Scientist: The target is an oxidoreductase from a Gammaproteobacteria bacterium: MADQPRLRKPDTRTALAELLSQMRATFPLDAPDSRLCNLDCNGCSKKLLEFLEMQIEDWERRLGEGETPTFGDLEKLGRMARKIHRALVRNGVLSPDRNPEARS

The starting binder is this nanobody: DVQLVESGGGVVQPGGSLRLSCVASGYNLGLAQLGWYRQAPGKEREKVAHINILGTANYADSAKGRFTISRDESKNTVYLQMNSLRPEDTAAYYCRANNLYMLQSYWGQGTLVTVSS

Co-folded model of the target and the binder:
């Protein structure tokens, strides 16, 4: 994608929608419970995925209602998603170079 | 001002390893998509590795299994670990960053990797 729009202010709604799309493509939100929890993890993968999905659904609704997120909203969501991603990699639920078609 | 500075290049024998680093200043890599590109003399610049804002990595076929991209948010740094280097990996390596809301890419100045016996 070499073309850029003219010099315009960033569209945080579009940026947040793209972030949400990448989150849905990356995280195994539909994985069965038996694959997600184990006794050795401090942040059970099921609870992390449930929290993540709640955040995605909340933002999808707010965007659909016309809300404009702030840059702070983007930063908080992105940071939270990266922390969860690292935890899921550590827990063996994700690989560092996961192919979306290879979800479990 | 935004700067990306690569380091870690050098001369190495075939089969060797190098770790490239790219440190950002004036720019938070936390909301960036990050990539490593390379350009050999007389060739077009090509993507070698990419890591999205969530941490998922993708690699060119020529790098898969040998190279690993990673980021360290606390150091505002992205890395490329290169193992099993071959003479055809000889190139200038460039770090690239862009984020979703700024619609702008930033490039480093490059670091030279030479693989020869």
């Amino acid at each position: 994608m070499a073309d850029q729009p003219r010099l315009r202010k960033p569209d945080t709604r579009t940026a947040l929608a793209e972030l949400l799309s990448q989150m849905r493509a990356t995280f195994p939100l539909d994985a069965p419970d038996s694959r997600l929890c184990n006794l050795d993890c401090n942040g059970c993968s099921k609870k992390l995925l449930e929290f993540l999905e709640m955040q995605i659904e909340d933002w999808e609704r707010r965007l659909g209602e016309g809300e404009t997120p702030t840059f702070g909203d983007l930063e908080k969501l992105g940071r939270m998603a990266r922390k969860i991603h690292r935890a899921l990699v550590r827990n063996g639920v994700l690989s560092p170079d996961r192919n979306p078609e290879a979800r479990s | 001002d935004v700067q990306l500075v690569e380091s870690g290049g050098g001369v190495v024998q075939p089969g060797g390893s190098l770790r490239l680093s790219c440190v950002a200043s004036g720019y938070n890599l936390g909301l960036a998509q990050l990539g490593w590109y390379r350009q050999a003399p007389g060739k077009e610049r090509e993507k070698v590795a990419h890591i999205n804002i969530l941490g998922t990595a993708n690699y060119a076929d020529s790098a898969k299994g040998r190279f690993t991209i990673s980021r360290d948010e606390s150091k505002n740094t992205v890395y490329l670990q290169m193992n099993s280097l071959r003479p055809e990996d000889t190139a200038a390596y460039y770090c690239r960053a862009n984020n979703l809301y700024m619609l702008q890419s930033y490039w480093g100045q490059g670091t030279l990797v030479t693989v020869s016996s």

Colleague: Every structure and binding verdict here comes from computation, not measurement.

Scientist: Would A57L/Y101L, in the binder's CDR2 and CDR3 loops, strengthen its grip?

Colleague: The starting design has no reliable placement, so its contacts are unknown. Yes, predicted binding strengthens, and this becomes the baseline for further mutations. Binder L57 makes backbone-to-backbone hydrogen bonds with target P96 and R98 and rests against P96, while binder L101 meets target F71 and L74. Leucine plausibly suits that hydrophobic patch, but neither mutation can take sole credit.

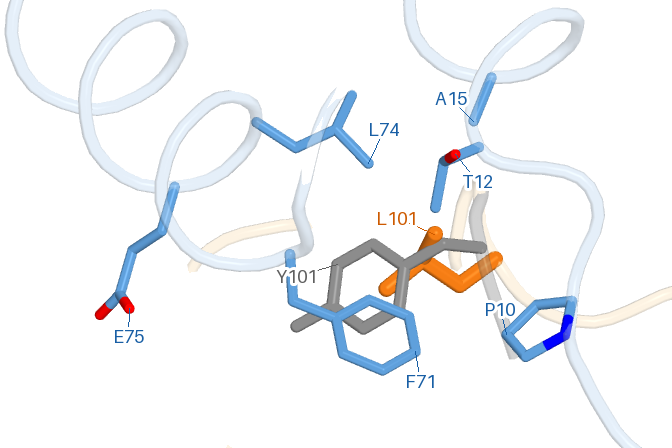
Y101L near target P10, F71 and L74, with the old side chain gray, the new one orange and target residues blue. Here and below, any dashes link polar atoms that lie close in one sampled model; the text counts only contacts that most of the models share.

Scientist: Does L31K/G55N retain, exceed or fall short of the baseline's binding?

Colleague: Binder L31, in CDR1, lies against target E75, and binder G55 grazes target H85 and P96. The mutant is predicted to fall short, with no dependable pose. Lysine might seem a natural partner for glutamate, but losing leucine's packing or crowding the glycine site may outweigh any attraction.

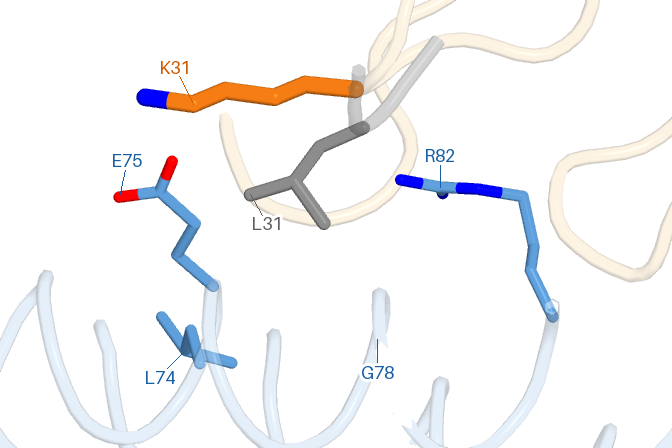
L31K overlaid on the earlier pose, beside target L74, E75 and R82.

Scientist: Can L100M/L101F out-bind the baseline?

Colleague: Binder L100 contacts target E18 and L19, and binder L101 contacts target F71 and L74. No, it falls short in the prediction and cannot be placed reliably. Both replacements remain hydrophobic, so shape probably matters at one or both sites.

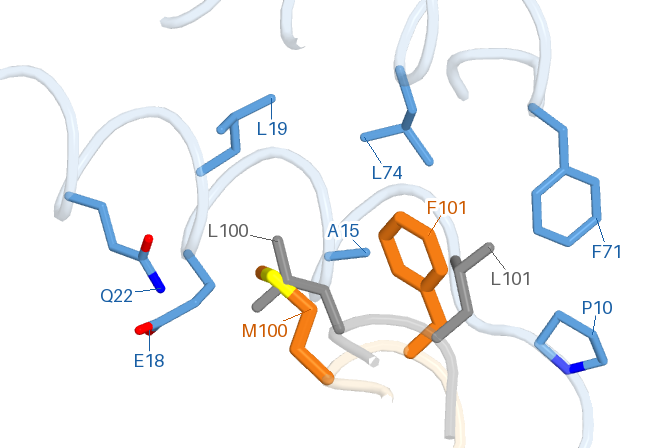
L100M and L101F among target E18, L19, F71 and L74.

Scientist: Would L54D tighten the binder's hold?

Colleague: Binder L54 nestles among target Q22, M23, T26 and A81, and its backbone hydrogen-bonds to target H85. No, the predicted hold is far weaker, with no convincing arrangement. Burying a carboxylate in this largely nonpolar pocket probably strips it of water without supplying a good partner.

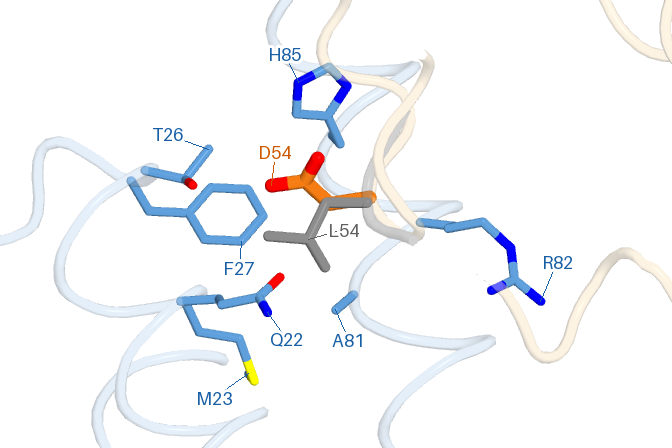
L54D superimposed on the earlier pose, amid target Q22, M23, T26 and A81.

Scientist: Where does Y59N/L100F stand against the baseline?

Colleague: Binder Y59 only brushes target D97, while binder L100 leans on target E18 and L19. Computed binding falls far short, and no trustworthy pose emerges. The rigid phenyl ring may fit poorly against the target helix, or the tyrosine may have supported CDR2.

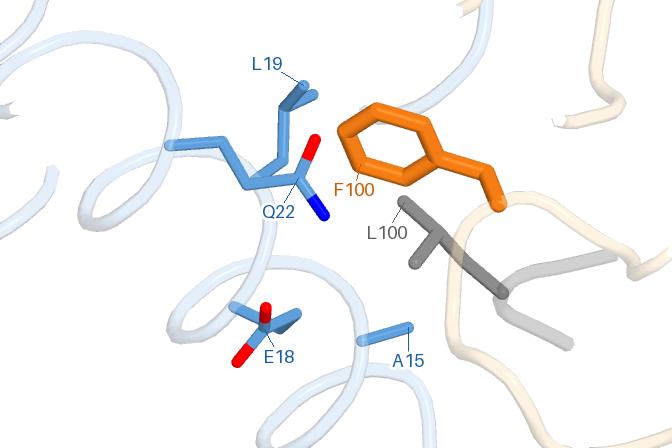
L100F laid onto the earlier pose, with target A15, E18, L19 and Q22.

Scientist: Can I53H/L100D bind better than the baseline?

Colleague: Binder I53 hydrogen-bonds through its backbone to target R82, and binder L100 still meets target E18 and L19. No, it is predicted to do far worse, with its placement unresolved. Aspartate would remove nonpolar surface and put a negative charge near target E18, a likely penalty, though the histidine could contribute.

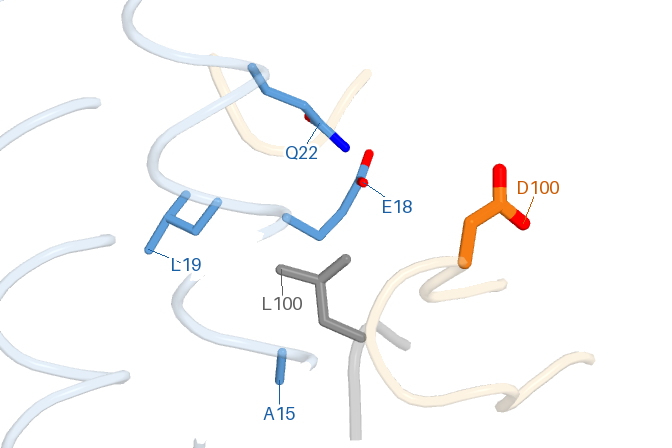
L100D overlaid on the earlier pose, near target E18 and L19.

Scientist: Would T56V strengthen the grip?

Colleague: Binder T56 hydrogen-bonds to target H85 and rests on target R98. Yes, modelled binding strengthens, and the baseline takes up T56V. The valine presses against both residues without that hydrogen bond. It is nearly threonine's shape, with a methyl replacing the hydroxyl, so nonpolar contact seems worth more here than the polar bond.

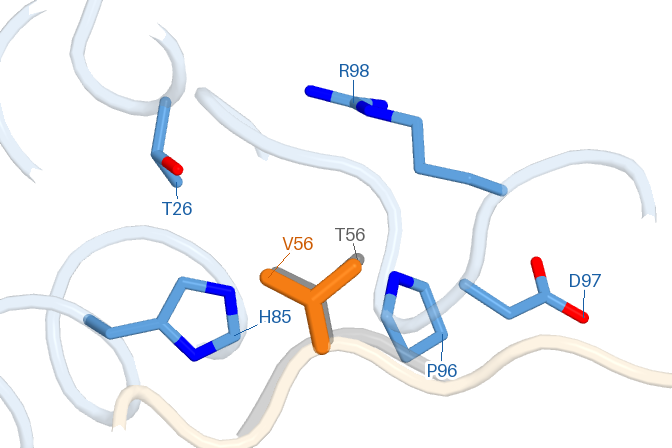
T56V beside target H85, P96 and R98.

Scientist: Does L54Y match, exceed or trail this new baseline?

Colleague: Binder L54 sits against target Q22, M23 and T26, keeping its backbone bond to target H85. The mutant trails by a wide margin in the prediction and has no credible pose. Tyrosine is probably too bulky, so this pocket appears to restrict size as well as charge.

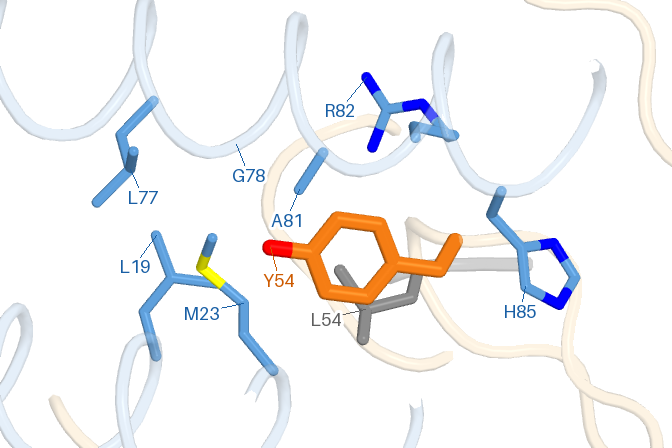
L54Y placed on the earlier pose, among target L19, M23, A81 and H85.

Scientist: Can L54I/L103G out-bind the baseline?

Colleague: Binder L54 has those same contacts, and binder L103 skims target R8. Yes, it is predicted to, and both mutations carry forward. Binder I54 packs against target Q22, M23, T26, F27, A81 and H85, while binder G103 has no lasting contact. Elsewhere, binder I53 loses its packing with target L19, as does binder L101 with target P10. Isoleucine's branching may fill the pocket better, but its effect cannot be separated from the glycine's.

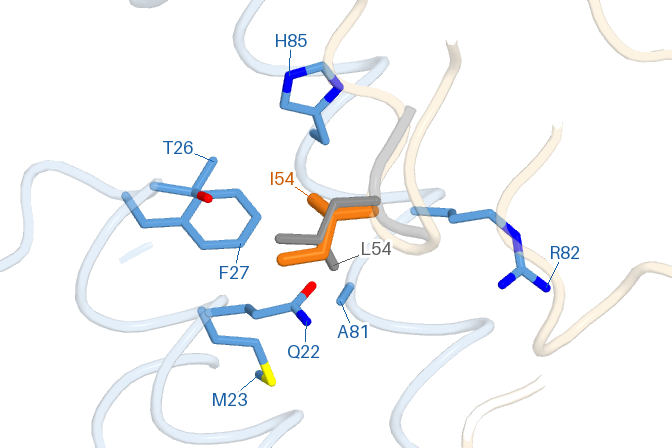
L54I surrounded by target Q22, M23, T26, F27, A81 and H85.

Scientist: Would G55L/L100Y improve the hold on the target?

Colleague: Binder G55 lightly touches target R82, H85 and P96, and binder L100 lies on target E18. No, the computed hold weakens greatly, leaving no reliable pose. Leucine may crowd a turn that needs glycine's small size or flexibility, and the tyrosine may add to the cost.

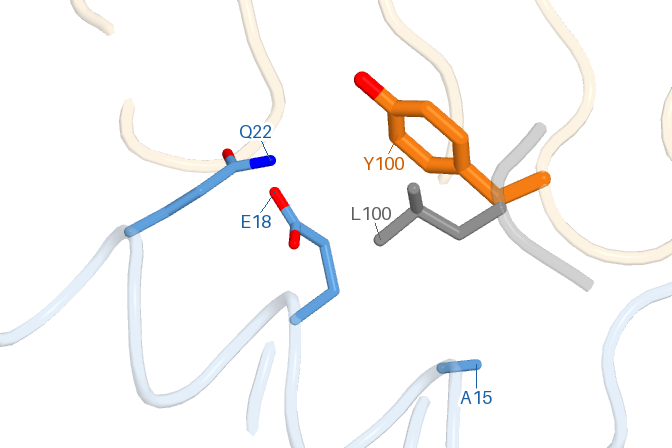
L100Y superimposed on the earlier pose, by target A15, E18 and Q22.

Scientist: Does G30Q retain, exceed or fall short of baseline binding?

Colleague: Binder G30 makes a backbone hydrogen bond to target R82. Predicted binding is retained, and the baseline keeps glycine. Glutamine makes the same bond, which needs no particular side chain, and that probably explains the tie.

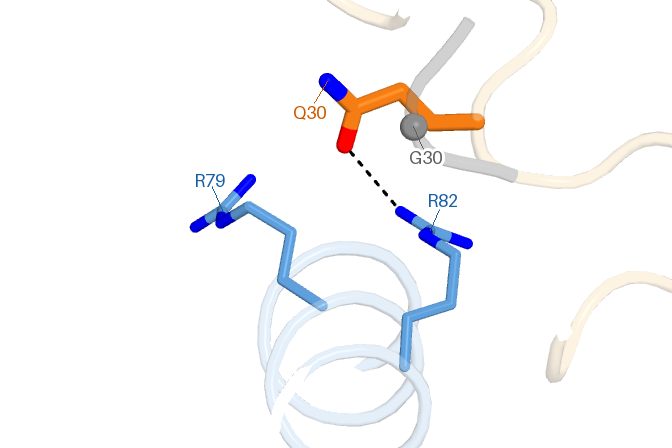
G30Q near target R79 and R82.

Scientist: Can L57T beat the baseline?

Colleague: Binder L57 has backbone-to-backbone bonds with target P96 and R98 and leans on target P96 and D97. No, the prediction is a tie, so leucine stays. Threonine keeps the backbone pairing with target R98 and hydrogen-bonds to the backbone of target P96, but loses the packing. Leucine's bulk therefore seems dispensable along this target loop.

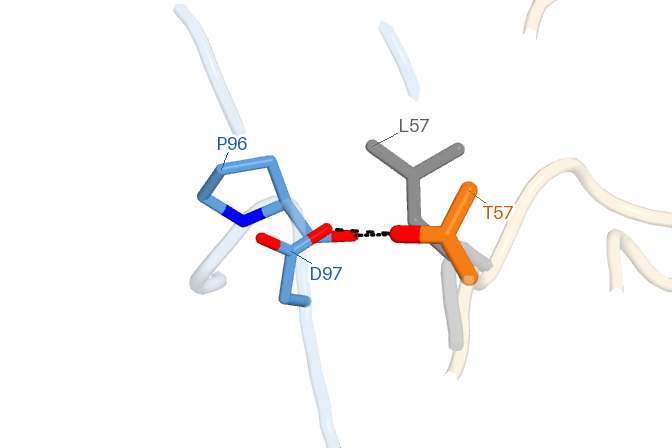
L57T alongside target P96 and D97.

Scientist: Would I53Y/L100Y strengthen binding?

Colleague: Binder I53 has its backbone bond to target R82, and binder L100 contacts target E18. No, binding is expected to weaken. Binder Y53 meets target L19 but lacks the bond to target R82, while binder Y100 still reaches target E18. The lost bond may be the cost, though either tyrosine could be responsible. Evidently a ring at binder position 100 does not always prevent a modelled fit.

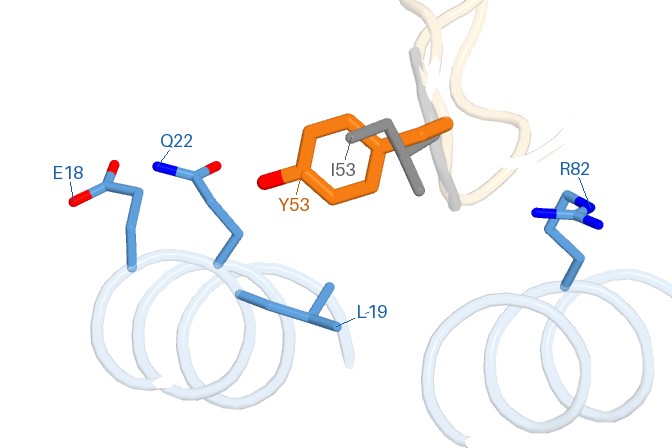
I53Y with target E18, L19, Q22 and R82.

Scientist: How does G55F/M102D compare with the baseline?

Colleague: Binder G55 grazes target R82, H85 and P96, and binder M102 has no consistent partner. Predicted binding falls far short, without a dependable pose. Asparagine, leucine and phenylalanine at binder position 55 all accompany this loss of placement, suggesting little room there, although each comes with a second mutation.

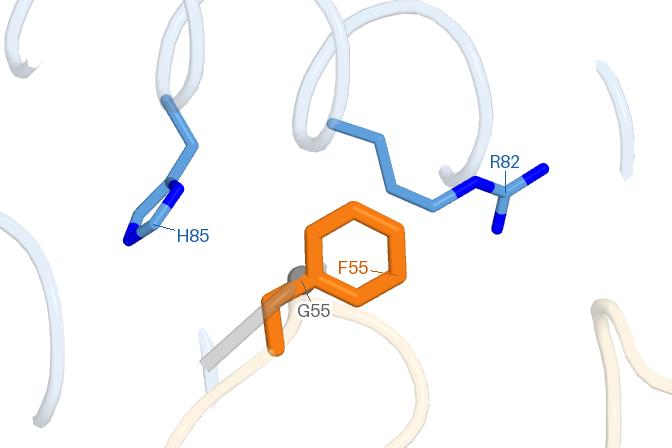
G55F next to target R82 and H85.

Scientist: Can N99S out-bind the baseline?

Colleague: Binder N99, in CDR3, makes no persistent contact with the target. Yes, it can, according to the prediction, and N99S joins the baseline. Serine has no regular partner either, so contacts don't explain the gain. An effect on the loop's shape is possible.

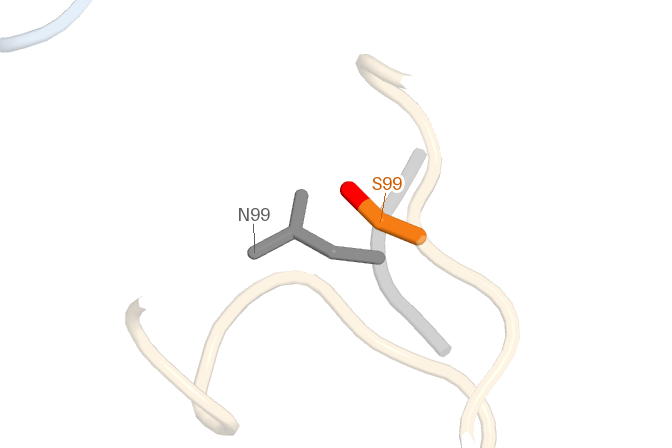
N99S, with no target residue close enough to be drawn.

Scientist: Would I54V give a firmer grip?

Colleague: Binder I54 touches target Q22, M23, T26, F27, A81 and H85. No, modelled binding stays roughly where it is, and isoleucine remains. Valine keeps only the packing with target F27 and H85. A compact, branched hydrophobe reaching those rings may be enough.

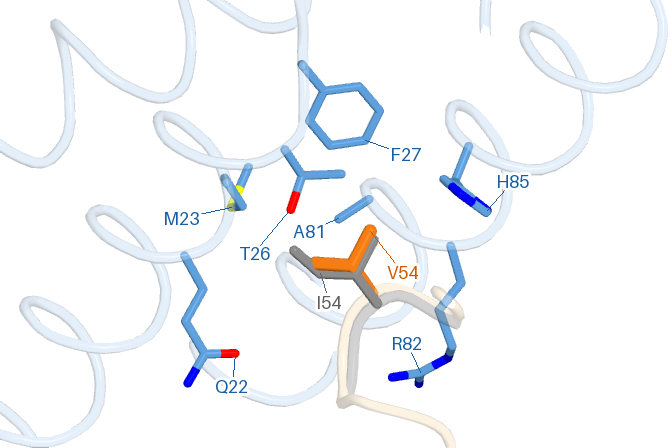
I54V amid target M23, T26, F27 and H85.

Scientist: Does M102T retain, exceed or fall short of the baseline's binding?

Colleague: Binder M102 now just brushes target P10. The mutant exceeds the baseline's predicted binding and replaces it. Binder T102 rests against target R8, while binder L101 gains a backbone-to-backbone hydrogen bond with target D11 and gives up its packing with target L74. The shorter side chain may let CDR3 settle along this target loop.

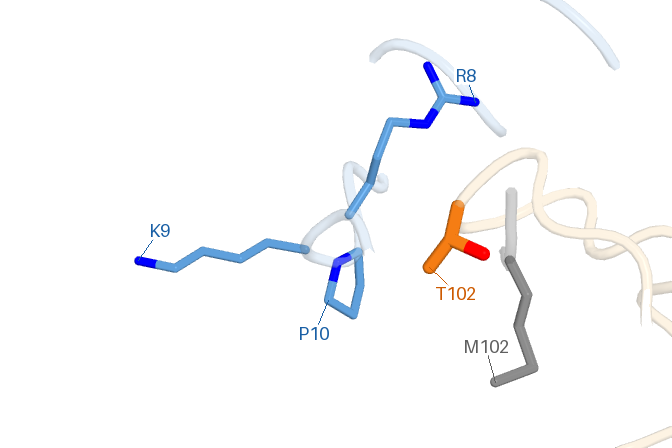
M102T beside target R8, K9 and P10.

Scientist: Can L57V outdo that baseline?

Colleague: Binder L57 now lies against target D97. No, they tie in predicted binding, and leucine is kept. Valine makes only glancing contact with that aspartate. As with threonine, reduced packing seems to cost little here.

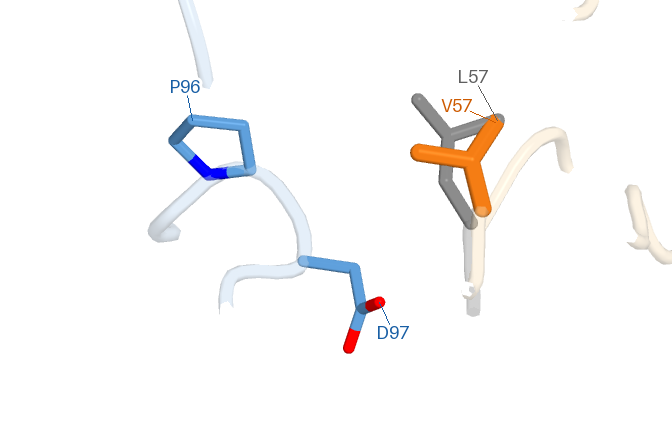
L57V near target P96 and D97.

Scientist: Which design is best overall?

Colleague: The one carrying L54I/T56V/A57L/N99S/Y101L/M102T/L103G. It is predicted to bind far better than the start, with a confidently modelled interface. Its sequence is: DVQLVESGGGVVQPGGSLRLSCVASGYNLGLAQLGWYRQAPGKEREKVAHINIIGVLNYADSAKGRFTISRDESKNTVYLQMNSLRPEDTAAYYCRANSLLTGQSYWGQGTLVTVSS

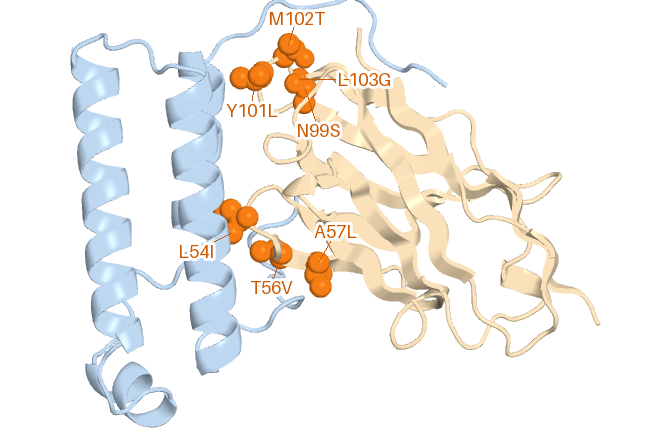
The whole final complex, with the target pale blue, the binder pale orange and side chains that differ from the start as orange spheres.

Scientist: What does this target want from a binder?

Colleague: The predictions favor compact hydrophobic side chains in two regions. In CDR2, isoleucine or valine at binder position 54 suits the pocket by target F27 and H85, with valine at binder position 56 also against that histidine. In CDR3, binder L100 covers target A15 and E18, while binder L101 meets target P10 and F71 and pairs with the backbone of target D11. Threonine is favored at binder position 102, against target R8, and serine at binder position 99 for reasons the contacts leave open.

Around these, the backbones of binder G30 and I53 hydrogen-bond to target R82. That arginine also forms a salt bridge with binder framework residue E73, though the like charge of binder R71 is nearby. Binder N28 hydrogen-bonds to target E75, and binder L31 lies against target L74 and E75. Binder position 30 tolerates glutamine, and position 57 tolerates threonine or valine.

The clearest things to avoid in the binder are aspartate and tyrosine at position 54. The predictions also favor keeping its G55 and its leucines at 31, 100 and 101, though that advice rests on paired mutations and is less certain.